# Minibinder mutations against a Bacillota PadR N-terminal domain-containing transcription regulator

Target sequence: MDNLQKQFKKGVLDLLVLDLLNHGDAYGYEIISQLDKASDGYYLMKEGSLYPVLYRLEDKNLIQNYRQASEADRAVPRKYYKITEDGIQQLALMKAEWQQFYQITNHVLKG

Starting binder, 85 residues: SKKVKKLFKKIVKVMEKDYTKPKDKGLVLIAKAFKGAQTNFAIRLVATFLIYVLEERLKKEDDKKDKKMIKKLKKLLKEIDKEDQ

The site on the target was mostly helical. It included a nonpolar surface formed by L4, F8, L15, M94, W98, F101, I104 and V108, along with polar residues such as Q7, K10, R56, K60, E97 and Q100. The binder met it with helices 2, 3 and 4 and the loop before helix 3.

Every structure and binding outcome below was computed, and none was measured. In each round, a script mutated the parent sequence, meaning the best binder up to that point, and the variant was compared with that parent.

## Round 1: L29H+L45V

Binder L29 in helix 2 rested against target I104, while L45 in helix 3 contacted target F8, W98 and F101. The pair ranked worse and was dropped. H29 only grazed target I104 and V108, and V45 kept just F101. Valine was probably too short to span the aromatic patch, although neither mutation was tested alone.

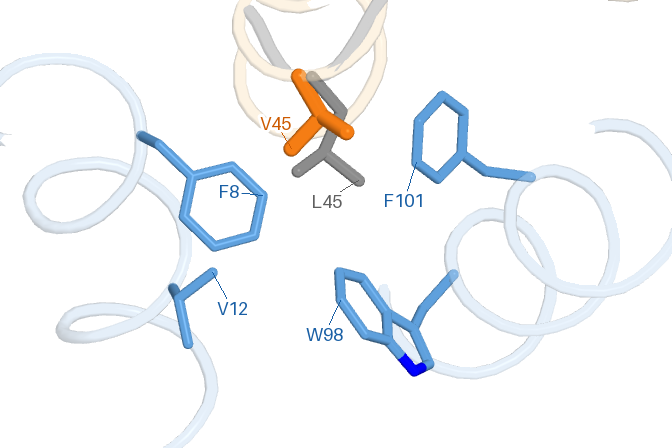
L45V near target F8, V12, W98 and F101, with the old side chain gray, the new one orange and target residues blue. Dashes in these pictures mark polar contacts in a single prediction; the description keeps to bonds found in a majority of the models.

## Round 2: F41M

Binder F41, early in helix 3, sat against target G11, L15, M94 and W98. Predicted binding improved, and the mutant became the parent sequence. M41 kept those partners and added target E97, while binder Q38 and T39 gained contact with target L93. A flexible nonpolar chain may fit this pocket better than a rigid ring, letting the neighbouring loop settle.

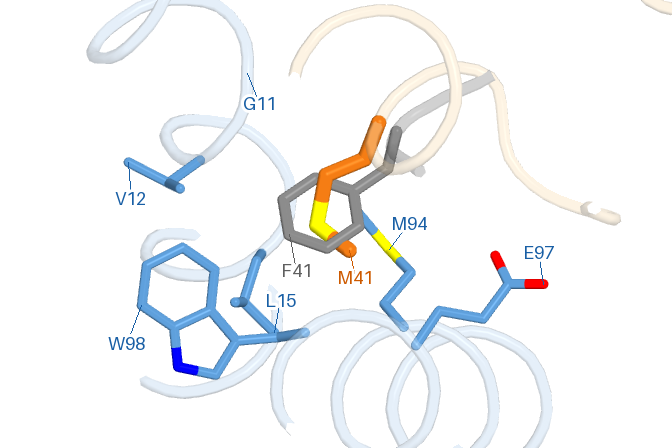
F41M with target G11, V12, L15, M94, E97 and W98.

## Round 3: K78A

Binder K78 in helix 4 had no lasting contact with the target. Predicted binding was essentially unchanged, so the parent stayed. A78 was also out of contact, which likely explains why losing the charge mattered little.

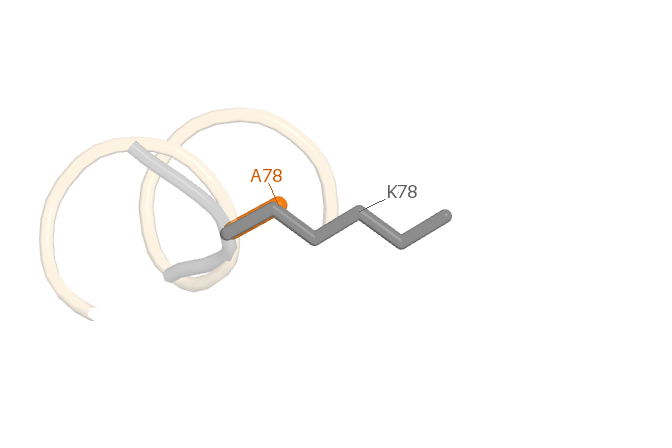
K78A, with no target residue near enough to draw.

## Round 4: M41N

Binder M41 touched target G11, L15, M94, E97 and W98. With asparagine there, the modelled interface deteriorated, and methionine was retained. N41 reached only G11. A short polar amide was probably a poor substitute in a largely greasy pocket.

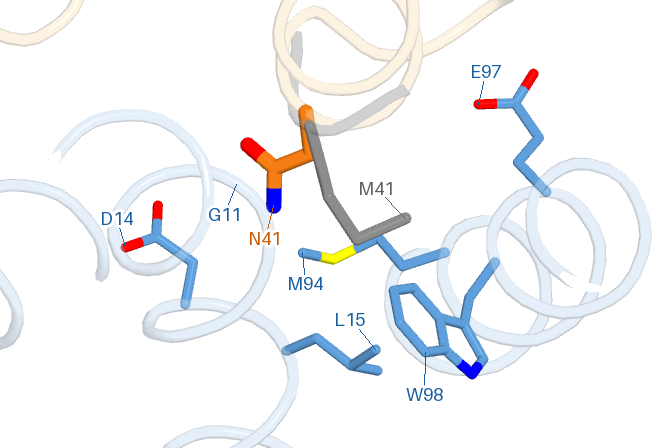
M41N with target G11, D14, L15, M94, E97 and W98.

## Round 5: G26A+M41Q

Binder G26 in helix 2 skimmed target V108, and M41 occupied the pocket by target L15 and W98. This variant underperformed in silico and was set aside. A26 made firmer contact with V108, but Q41 touched only target G11 and M94. Glutamine is about as long as methionine, so its polarity was a plausible cause, though the effect of G26A was not separated.

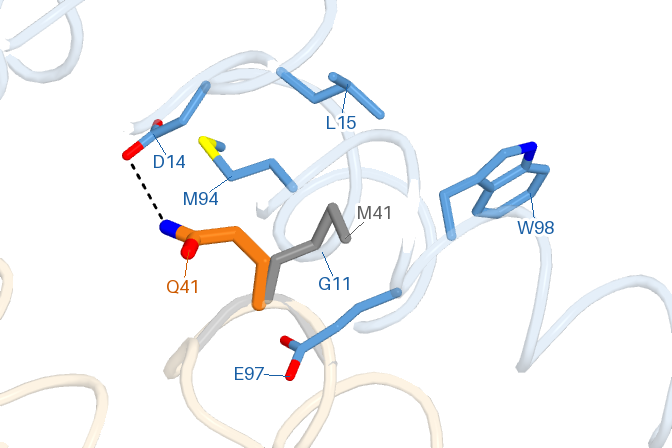
M41Q with target G11, D14, L15, M94, E97 and W98.

## Round 6: F34Y+A37T

Binder F34 in helix 2 lay against target Q100 and F101, and loop residue A37 brushed target E97. Predicted affinity fell sharply, and neither mutation was kept. Y34 formed hydrogen bonds to the backbone of target E97 and F101, and T37 formed one to E97. However, binder A33 lost its backbone hydrogen bond to target Q100, and T39 and M41 lost some packing. The added hydroxyls may have displaced a close-fitting segment, so new hydrogen bonds need not mean a better interface.

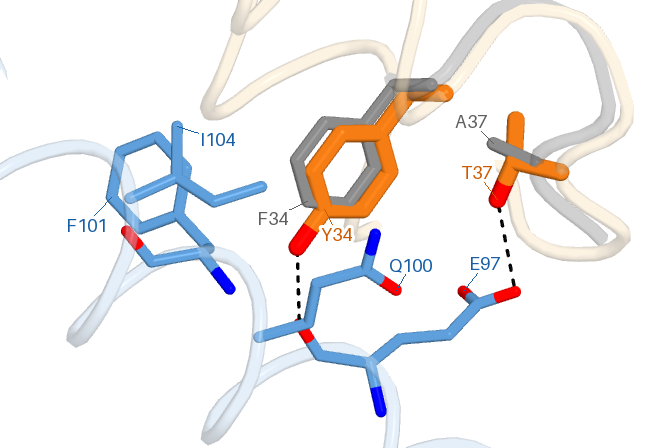
F34Y+A37T with target E97, Q100, F101 and I104.

## Round 7: M41F+T48N

Binder M41 filled the pocket beside target M94, while T48 in helix 3 contacted target L4 and Q7. The combination ranked far worse and was discarded. F41 regained its original partners plus target V12. N48 still touched L4 and Q7, but binder I51 lost target L4 and R44 lost target G11. Reverting position 41 undid the gain of round 2, and the size of the drop suggested a further cost from placing an amide beside L4.

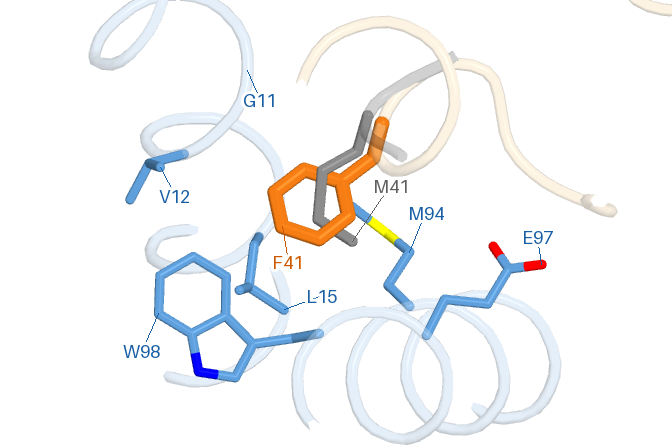
M41F with target G11, V12, L15, M94, E97 and W98.

## Round 8: M41L

The parent's M41 reached from target G11 and L15 across to M94, E97 and W98. Leucine reduced predicted binding, leaving the parent in place. L41 no longer touched target E97 or W98, and binder Q38, R44 and T48 also lost contacts. Nonpolar character alone seemed insufficient here, and methionine's longer, unbranched shape probably mattered too.

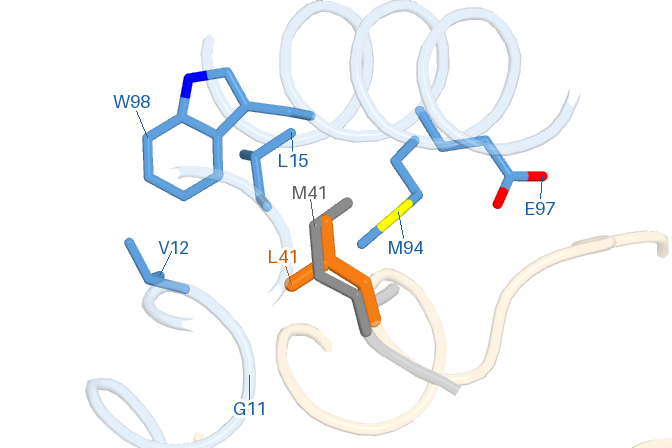
M41L with target G11, V12, L15, M94, E97 and W98.

## Round 9: F34K+Q38K

Binder F34 contacted target Q100 and F101. Loop residue Q38 touched target L93 and made a backbone hydrogen bond to target E97. The double lysine variant ranked worse and was not carried forward. K38 preserved both interactions, as a backbone bond can survive a side-chain swap. K34 hydrogen-bonded to Q100 and the E97 backbone but left F101. That lost nonpolar contact was a likely cost, although K38 may have contributed.

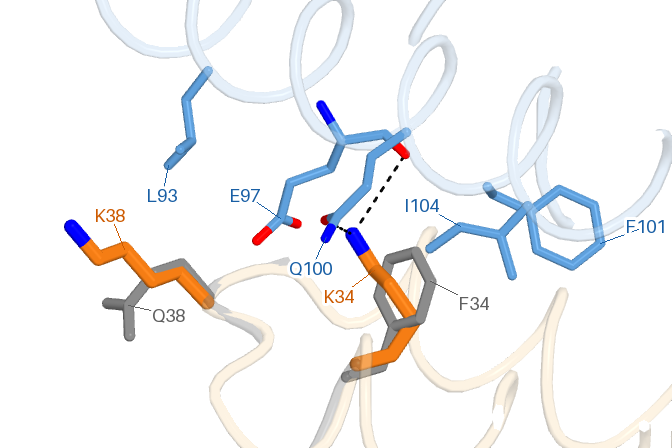
F34K+Q38K with target L93, E97, Q100, F101 and I104.

## Round 10: A37R+L77E

Binder A37 lightly touched target E97, and L77 in helix 4 leaned on target Q7. The modelled interface deteriorated greatly, so the parent was kept. R37 made no salt bridge with E97, and E77 stayed against Q7. Binder Q38 lost both target L93 and its backbone bond to E97, while T39 lost target M94. Arginine may have disturbed the loop, or glutamate may have been costly to bury, and this round could not distinguish the two.

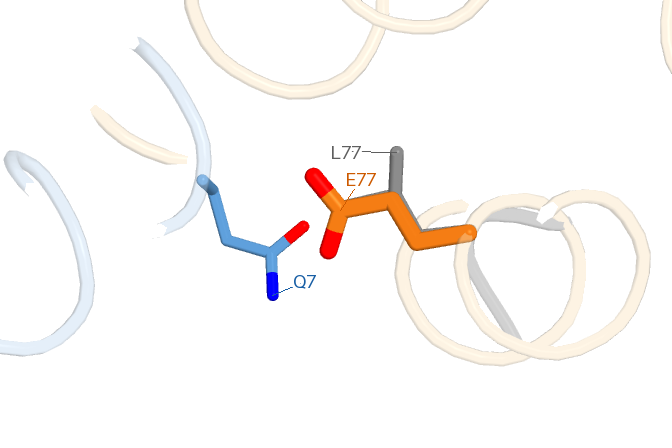
L77E beside target Q7.

## Round 11: F34M+T48V

Binder F34 sat against target Q100 and F101, and T48 against target L4 and Q7. The variant outperformed its parent in silico and replaced it, carrying both mutations forward with M41. M34 and V48 kept the same partners. Binder A33 gained target I104 and L77 gained target M1, whereas Q38 lost target L93 and M41 lost target E97. Methionine may have let helix 2 seat closer, and exchanging threonine's hydroxyl for a methyl may have suited L4. The credit belonged to the pair.

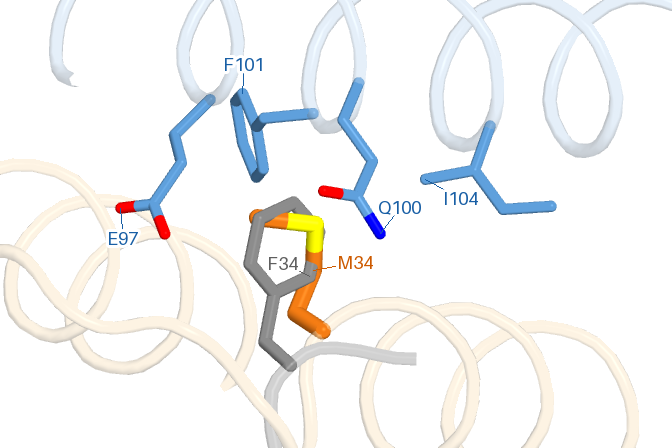
F34M with target E97, Q100, F101 and I104.

## Round 12: K32R

Binder K32 in helix 2 did not consistently touch the target. The mutant ranked about level with the parent and was not adopted. R32 kept the positive charge and likewise found no partner.

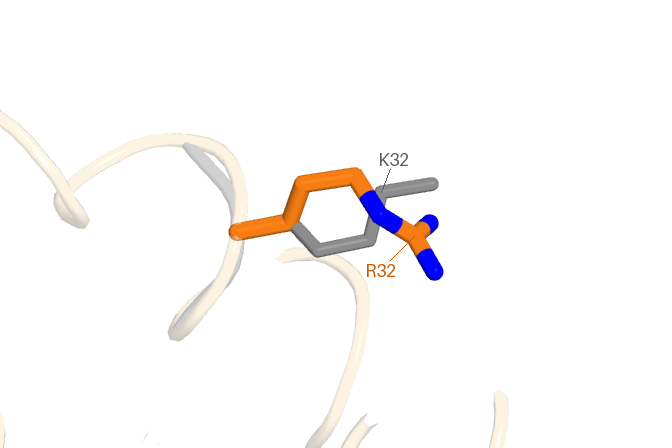
K32R, with no target residue in drawing range.

## Round 13: V53R

Binder V53 in helix 3 made no stable target contact. Predicted affinity held roughly steady, and valine remained. R53 just reached target V108 and L109, probably too lightly to matter, and neither offered a complementary charge.

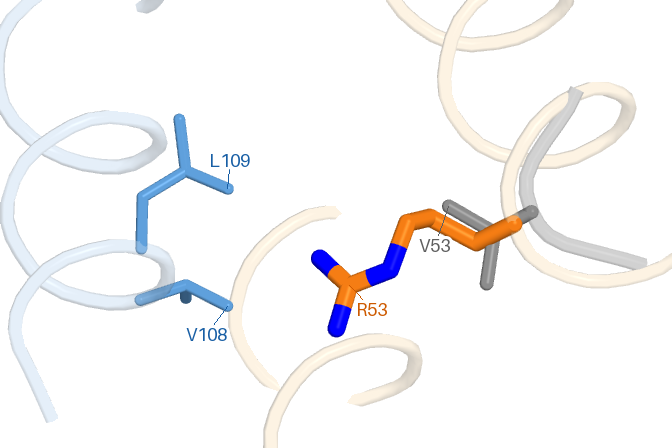
V53R with target V108 and L109.

## Round 14: K78A+E83D

In binder helix 4, K78 was clear of the target and E83 grazed target K60. The modelled interface was no better or worse, and the parent stood. Neither A78 nor the shorter D83 held a contact, suggesting that the approach to K60 had contributed little.

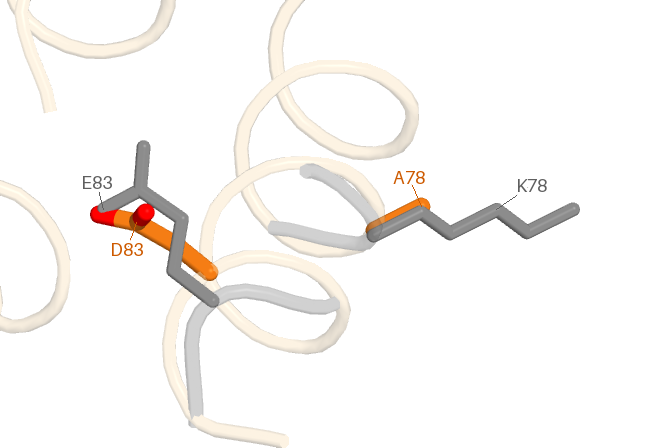
K78A+E83D, with no target residue close enough to show.

## Round 15: I30V

Binder I30 in helix 2 contacted target I104, T105 and V108. Valine performed about the same in silico and was not retained. V30 lost T105, and binder D84 lost its salt bridge to target K60. The remaining nonpolar contact with I104 and V108 was apparently enough.

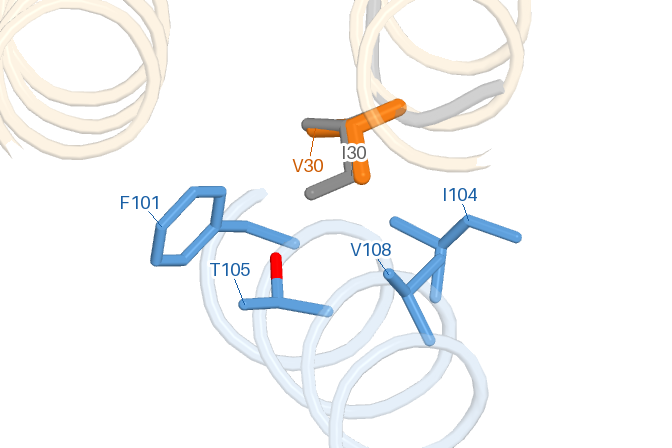
I30V with target F101, I104, T105 and V108.

## Round 16: L29E

Binder L29 rested on target I104 and V108. Predicted binding showed little change, so the parent was kept. E29 only skimmed target I104, H107 and V108, while binder M34 picked up I104. Position 29 probably lay at the rim, where a charge could stay in water. This tolerance made L45V the likelier cause of the decline in round 1, without proving it.

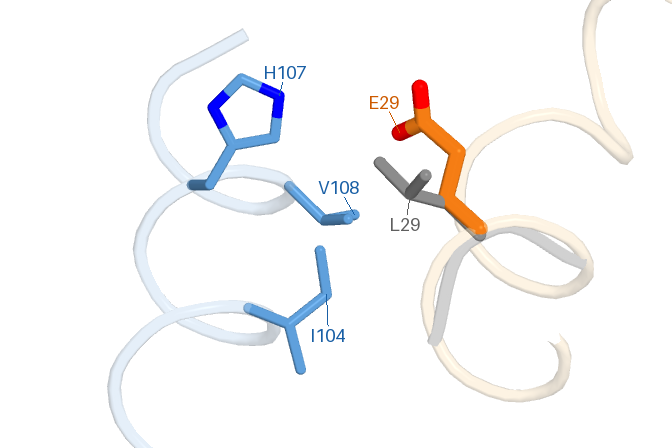
L29E with target I104, H107 and V108.

## Round 17: D18E

Binder D18 in helix 1 lay away from the interface. The ranking hardly moved, and the mutation was left out. E18 also made no lasting contact, as expected for a conservative swap outside the site.

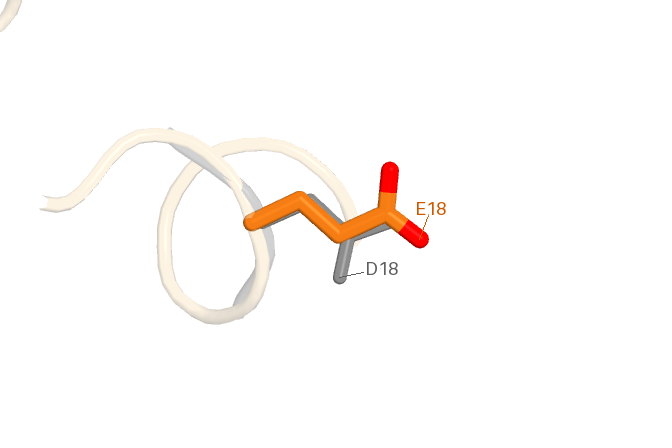
D18E, with no target residue nearby to draw.

## Resulting design

The best design was the round 11 variant, F34M+F41M+T48V relative to the start. It ranked far better than the starting binder, and its interface was predicted with confidence.

Final sequence: SKKVKKLFKKIVKVMEKDYTKPKDKGLVLIAKAMKGAQTNMAIRLVAVFLIYVLEERLKKEDDKKDKKMIKKLKKLLKEIDKEDQ

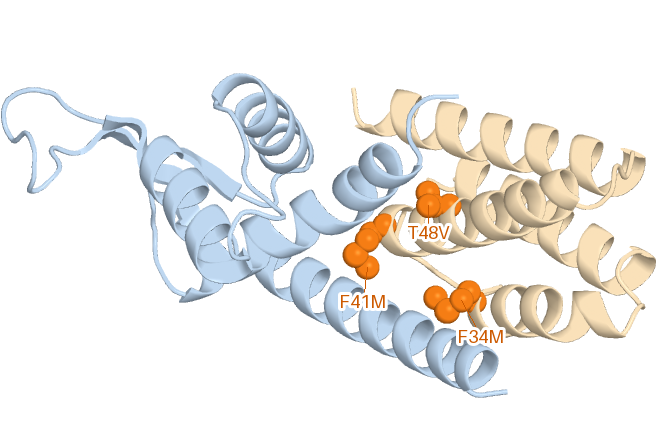
The whole final complex, with the target pale blue, the binder pale orange and side chains that differ from the start as orange spheres.

## What the predictions favor

The predictions favored a well-fitted nonpolar core centred on binder helix 3. The clearest preference was methionine at position 41, against target L15, M94 and W98, where aromatic, branched and polar alternatives all ranked lower. Binder L45, V46 and F49 covered the target's aromatic patch, and the variant that shortened L45 ranked worse. Methionine at 34, against target F101, and valine at 48, against target L4, were favored together. Variants with polar replacements at either position did worse, always alongside another mutation.

Around this core, the best design kept hydrogen bonds from binder A33 to target Q100, from Q38 and T39 to target E97, and from R44 to target Q7. Binder D81 and D84 formed salt bridges with target K10 and K60, although the latter appeared dispensable.

The results argued against burying polar groups in the core or disturbing the loop beside target E97. Both variants that enlarged binder A37 ranked far worse, though each carried a second mutation. The substitutions L29E and I30V, and those at peripheral binder positions 18, 32, 53, 78 and 83, were tolerated but brought no predicted gain.